# Editing a minibinder against a DUF5675 domain-containing protein

Target sequence: MTNNYKKIKDRFSLKRKYLPDGTNGQLWLQQQLICIKIELLWKENKLRKSCIPEGCYTIKKRSSQKFGEHFLITNVPNRSMILIYPANHAKTELQGCIAPVTKLTGEGRGELSRKAFTNFKTLVNDKLDRDQKVILMIKSKQHDNY

Starting binder: DSEEEVERYLAFAKGQFQLFLEIVEPSDRDKIYLVLEMINSPNPDDRREAKHQAEILITELMAILLKDFFGDDDD

The two are predicted to dock like this:
Amino acid sequence: MTNNYKKIKDRFSLKRKYLPDGTNGQLWLQQQLICIKIELLWKENKLRKSCIPEGCYTIKKRSSQKFGEHFLITNVPNRSMILIYPANHAKTELQGCIAPVTKLTGEGRGELSRKAFTNFKTLVNDKLDRDQKVILMIKSKQHDNY
Amino acid sequence: DSEEEVERYLAFAKGQFQLFLEIVEPSDRDKIYLVLEMINSPNPDDRREAKHQAEILITELMAILLKDFFGDDDD
């Protein structure tokens, strides 16, 4: 049927580095580095234990009492409530979610997450408030040849 | 791969391809539709082959779409 091409001018990407005690990395808008981020280890997409699979996802606005304004990553296979929100410790706070941070303090650990998240939120909301779909592409350099 | 593993991957691949259809060039869309057709086959052997083809295609499309973002290994 009709293959409606939506013009998505900018793409967010998450460049991962898998480490023994966590997954660190960077959040980018096109070629602009936005901030650093932390996640759990890859554990075969296991509920509450693993970061989510590499691939392409949509980001939508979400709000809750606990986190205020934040984001939902949609269409994650066999996972629900995968969020982007401020947190400094992946193992104790993330259960598979993604947290921007300003500075790394270890594998899966950082600091000043709310500051980094606020910057990320501004950039994402600039697109969402213009009715643009926000795409997040997750990939690592170690897996470029898959 | 067990049939359960194949079907889990195919569900993931369908989601990926839905998003790829929105962002790839029209010339790449036909490849996506061909793999989606195999994913929807009632034949389990076709679906196992679809997993193989989907793995290849997703890898190719991710590389094309991220070509300029991950080239800084100390260039």

All structures and binding effects described here were predicted by computer, and none was measured.

## M to W at position 62

The starting binder served as the parent sequence, the one to beat. Its M62, on helix 3, lay against the target's G55, M137 and K139. With W there, the design ranked worse. It could not be placed reliably, perhaps because a rigid indole did not fit where flexible methionine had.

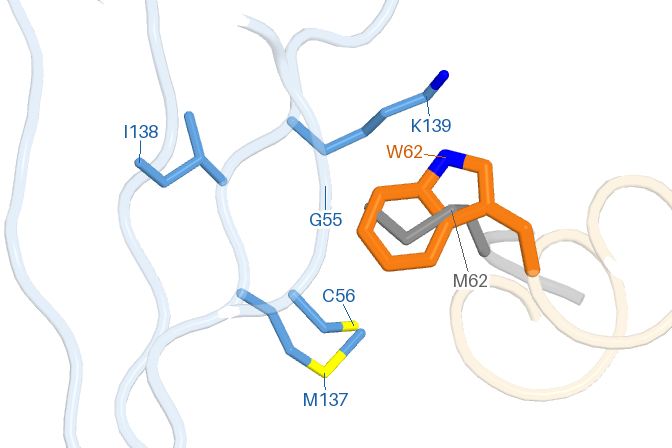
M to W at position 62, with the old side chain gray, the new one orange and target residues, including G55, M137 and K139, blue. Throughout, dashed lines are the polar contacts of just the one model drawn; a bond that most other predictions lack is treated as absent in the text.

## I to F at position 23

On helix 1, I23 only grazed the target's I8, R11, C56 and I135. Changing it to F weakened the modelled interaction. The binding geometry became uncertain, so crowding by the ring was only a possible cause.

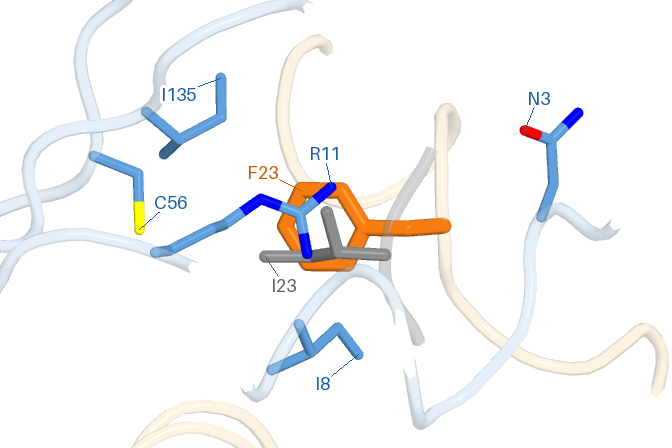
I to F at position 23, near target I8, R11, C56 and I135.

## M to E at position 62

This edit put a carboxylate where M62 had met the target's G55, M137 and K139. The result was a predicted loss, with no dependable pose. Despite the nearby lysine, the site probably needed nonpolar packing more than an opposite charge.

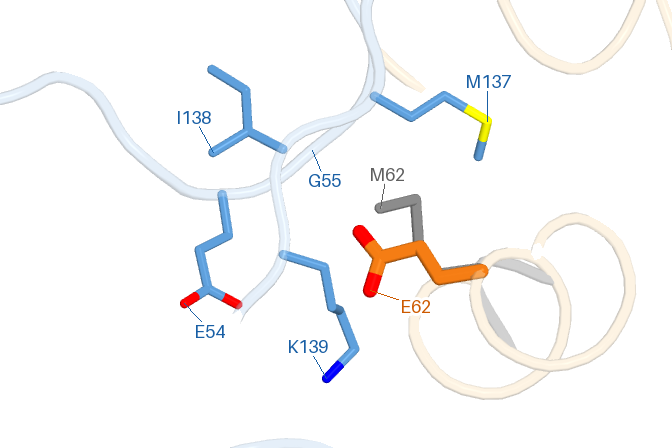
M to E at position 62, overlaid on the parent's pose beside target G55, M137 and K139.

## F to T at position 20

F20, on helix 1, rested on the target's C56. The design with T in its place ranked far lower. No trustworthy arrangement emerged, but a small polar side chain probably could not cover the cysteine as the ring had.

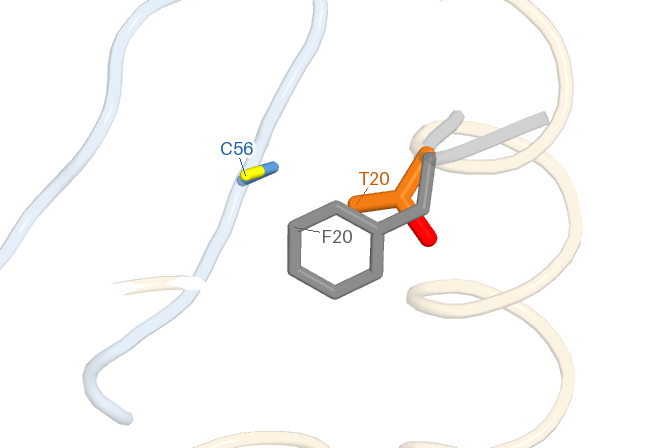
F to T at position 20, with target C56.

## V to L at position 24

V24, a binder loop residue without lasting target contact, became L. The edit was predicted to destabilize the complex. The binder's placement was left in doubt, and the contacts offered no explanation.

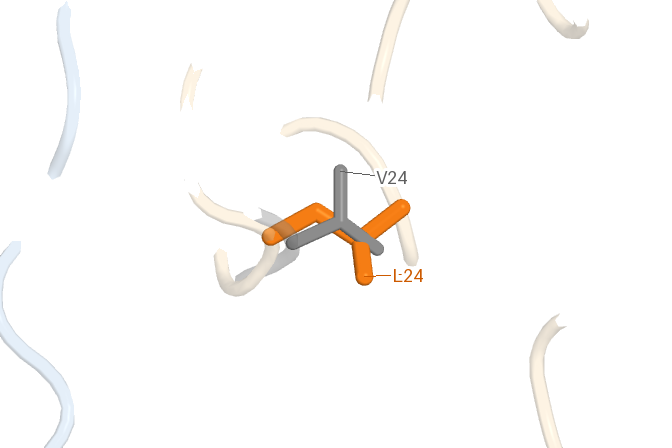
V to L at position 24, overlaid on the parent's pose, with no target residue close enough to draw.

## I to L at position 23 and D to E at position 72

The binder's I23 had brushed the target around C56 and I135, while D72, in the tail, formed a salt bridge with target K15. Together, L23 and E72 left the ranking essentially unchanged. L23 settled against target I135, but E72 held no steady contact and binder F69 lost target Q31. These changes may have cancelled out, and neither edit was kept.

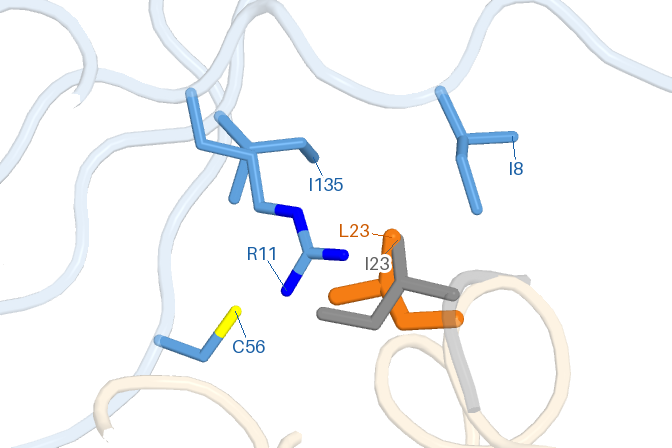
I to L at position 23, among target I8, R11, C56 and I135.

## L to S at position 66

L66, on helix 3, leaned on the target's M137 and K139. When it became S, the modelled interaction got weaker. The pose was unresolved, but serine was plausibly too short and polar to cover the methionine and the lysine's hydrocarbon stem.

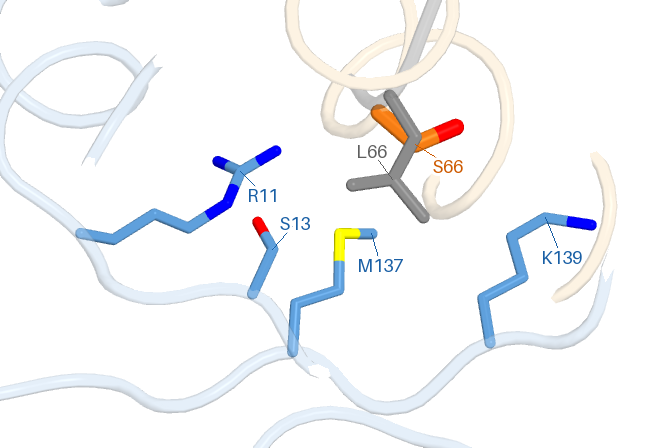
L to S at position 66, facing target M137 and K139.

## M to D at position 62

Here D replaced the methionine lying across target G55, M137 and K139. The predicted loss was large, and the binder found no convincing position. Aspartate carries glutamate's charge on a shorter arm, so it may have packed even less and struggled more to reach water.

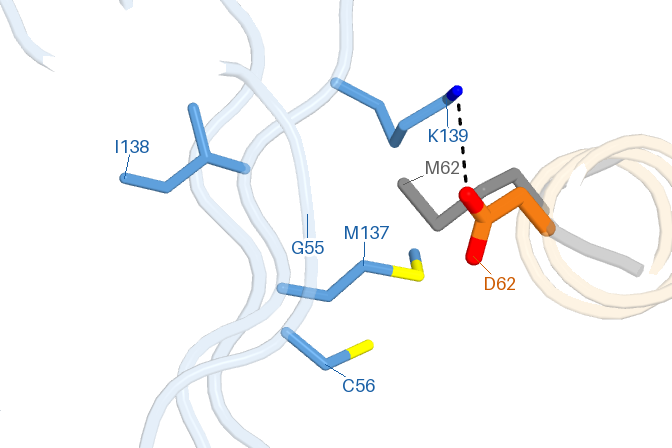
M to D at position 62, beside target G55, M137 and K139.

## L to M at position 19

L19, on helix 1, touched the target's C56 and Y57. Substituting M gave a design that ranked lower. Without a reliable pose the reason stayed tentative, but this spot may have preferred a branched side chain to a long, mobile one.

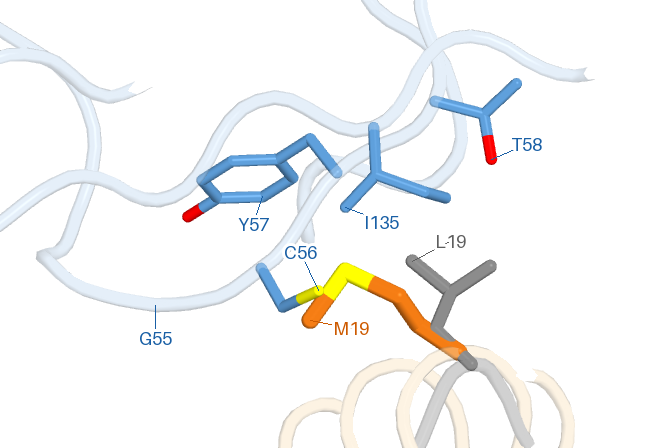
L to M at position 19, overlaid on the parent's pose near target C56, Y57 and I135.

## Y to F at position 33

This edit removed the hydroxyl from Y33, a helix 2 residue with no persistent target contact. The design ranked about level with the parent sequence, which remained the starting binder. F33 did not engage the target either, suggesting that the hydroxyl mattered little.

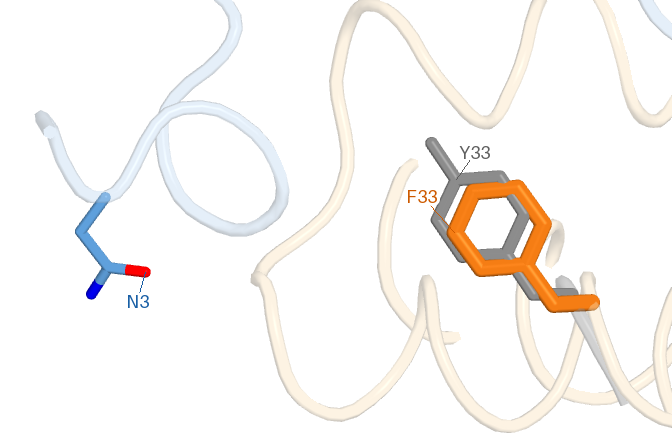
Y to F at position 33, with target N3.

## F to V at position 69

Near the end of helix 3, F69 lay over the target's S13, Q30 and Q31. With V there, the design ranked higher and became the parent sequence. V69 met target W28 and made a backbone hydrogen bond to target K15. Elsewhere, binder D68 gained a hydrogen bond to target Q31, and binder F70 reached target S140. Removing the ring probably let the helix end settle more comfortably on the target's strands.

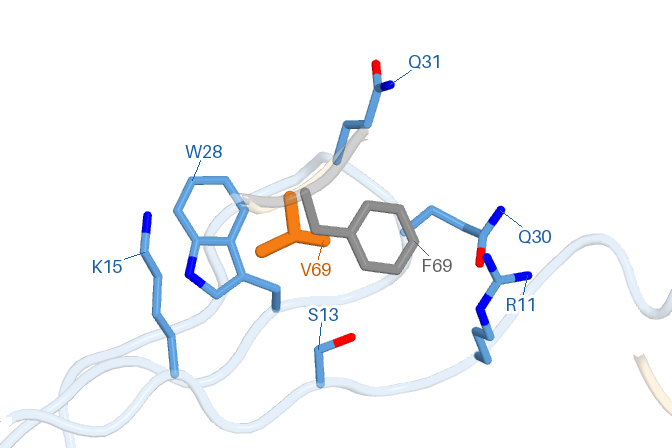
F to V at position 69, among target S13, K15, W28, Q30 and Q31.

## L to Y at position 66

L66, still against the target's M137 and K139, became Y. This edit was predicted to stabilize the complex and was carried forward alongside V69.

The pose shifted, and Y66 lay along target K15, K139, S140 and K141. Binder P26 picked up target Y5, and binder F70 picked up target S13. V69 lost its backbone hydrogen bond, while binder D68 traded its earlier contacts with target Q31 for a backbone hydrogen bond to that residue. An aromatic face suits lysine stems, which may explain the gain, although the wider rearrangement could also have contributed.

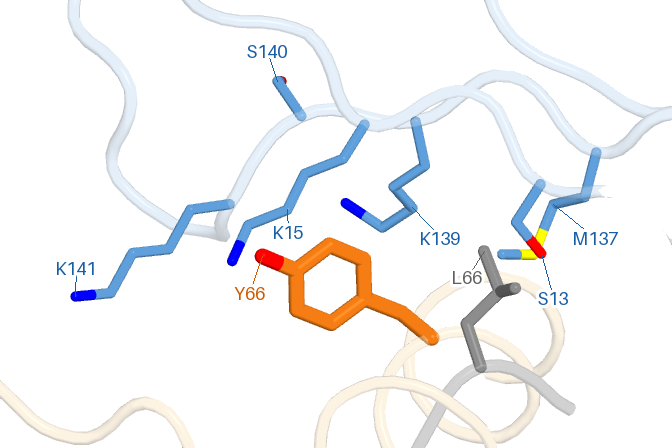
L to Y at position 66, beside target K15, K139, S140 and K141.

## Y to F at position 66 and F to Y at position 70

These edits in effect moved a hydroxyl between binder rings. Y66 had touched target K15 and K139 through K141, and F70 had touched target S13, K15 and W28. The exchange ranked worse and was dropped.

F66 now met target S13, L14 and M137 through K139. Y70 took over target K15, S140 and K141 and hydrogen-bonded to the K139 backbone. Binder V69 gained contact with target W28, but binder D73 lost its salt bridge to target K15. The rings had roughly traded sites, apparently for a poorer fit, though neither edit could be blamed alone.

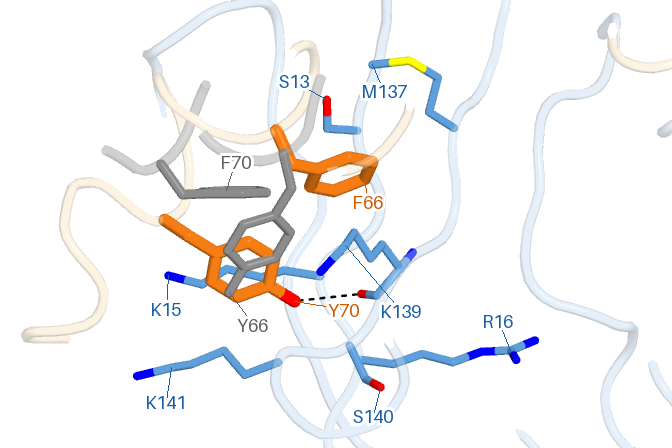
Y to F at position 66 and F to Y at position 70, near target S13, K15, M137, K139 and K141.

## G to V at position 15 and V to A at position 69

G15, on helix 1, had no regular partner, and V69 by now only skimmed target R11, S13, Q30 and Q31. Introducing V15 and A69 brought a predicted gain, and both entered the parent sequence.

V15 reached target N75, A69 stayed in glancing contact, and binder F70 added target M137. Valine may have filled a gap while alanine made room for the neighbouring ring, but their contributions were not separated.

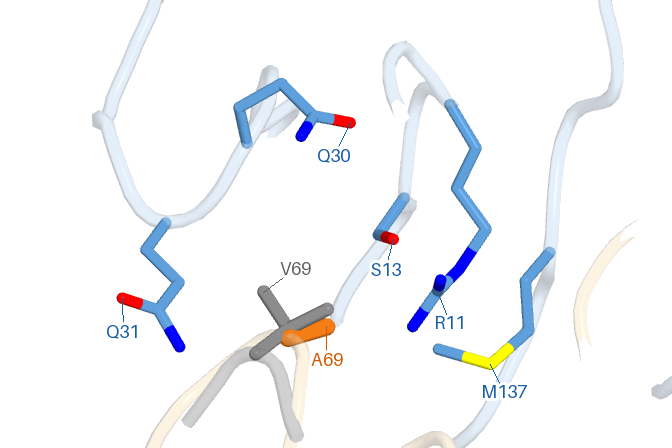
V to A at position 69, near target R11, S13, Q31 and M137.

## Q to T at position 16

Q16, on helix 1, sat against target G55 and hydrogen-bonded to the backbone of target C56. With T, the modelled interaction got much weaker. T16 kept no stable contact, and a new one between binder D68 and target I8 did not compensate. Threonine can form hydrogen bonds too, but was probably too short to reach that backbone.

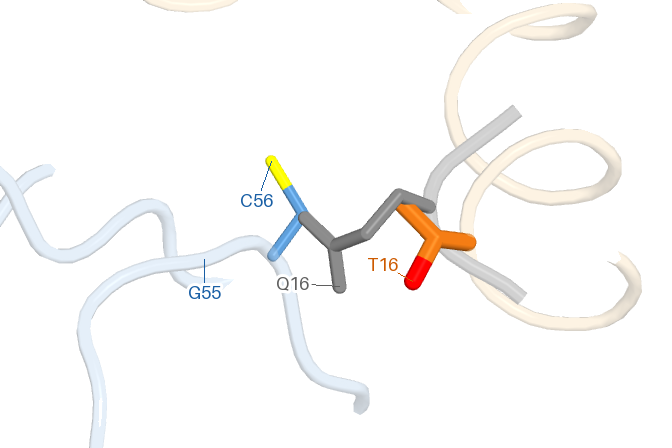
Q to T at position 16, opposite target G55 and C56.

## L to I at position 19 and I to L at position 23

Binder L19 lay on target C56, Y57 and I135, while I23 lightly touched target I8, R11, C56 and I135. Swapping the isomers made no appreciable difference to the ranking, so the parent sequence stood. I19 kept the same partners, and L23 rested on target R11 and I135. The patch seemed to accept either arrangement of branched side chains.

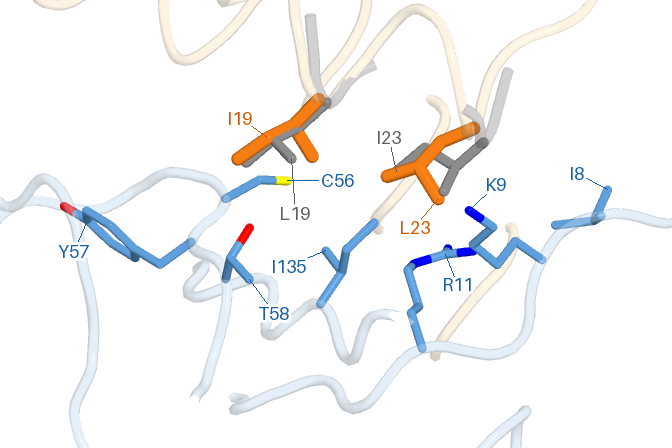
L to I at position 19 and I to L at position 23, with target R11, C56, Y57 and I135.

## The best design

The best design combined G to V at position 15, L to Y at position 66 and F to A at position 69. It ranked far better than the start, and its interface was predicted with confidence.

Final binder: DSEEEVERYLAFAKVQFQLFLEIVEPSDRDKIYLVLEMINSPNPDDRREAKHQAEILITELMAILYKDAFGDDDD

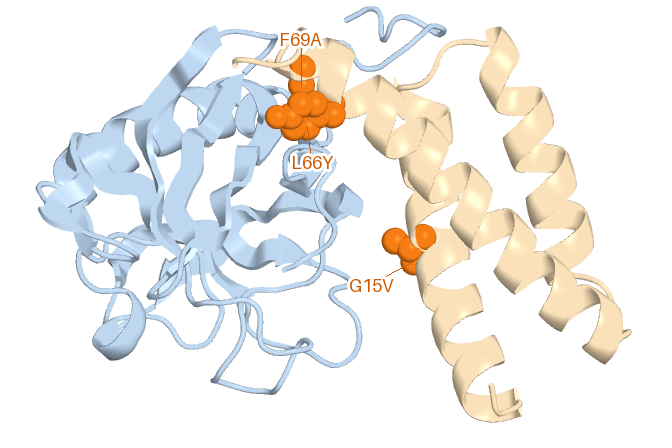
The final complex, with the target pale blue, the binder pale orange and the side chains that differ from the start as orange spheres.

## What this target wanted from a binder

On helix 1, the predictions favored a long hydrogen-bonding Q16 reaching the target's C56 backbone, an aromatic F20 over that cysteine, and branched hydrophobic residues at 19 and 23. Around them, binder F12, V15 and E22 met target P77, N75 and K133, respectively.

On helix 3, they favored flexible, nonpolar M62 against target G55, M137 and K139, and aromatic Y66 among the target's lysines. Position 69 fared better with a smaller side chain, while F70 covered target S13, K15, W28 and M137. Binder L65 and D68 held target R11 through a backbone hydrogen bond and a salt bridge, respectively, though neither was varied.

The predictions argued against acids or tryptophan at 62, short polar residues at 16, 20 or 66, and exchanging the rings at 66 and 70. Hydrophobicity alone was not enough either, since M19, F23 and L24 each ranked lower.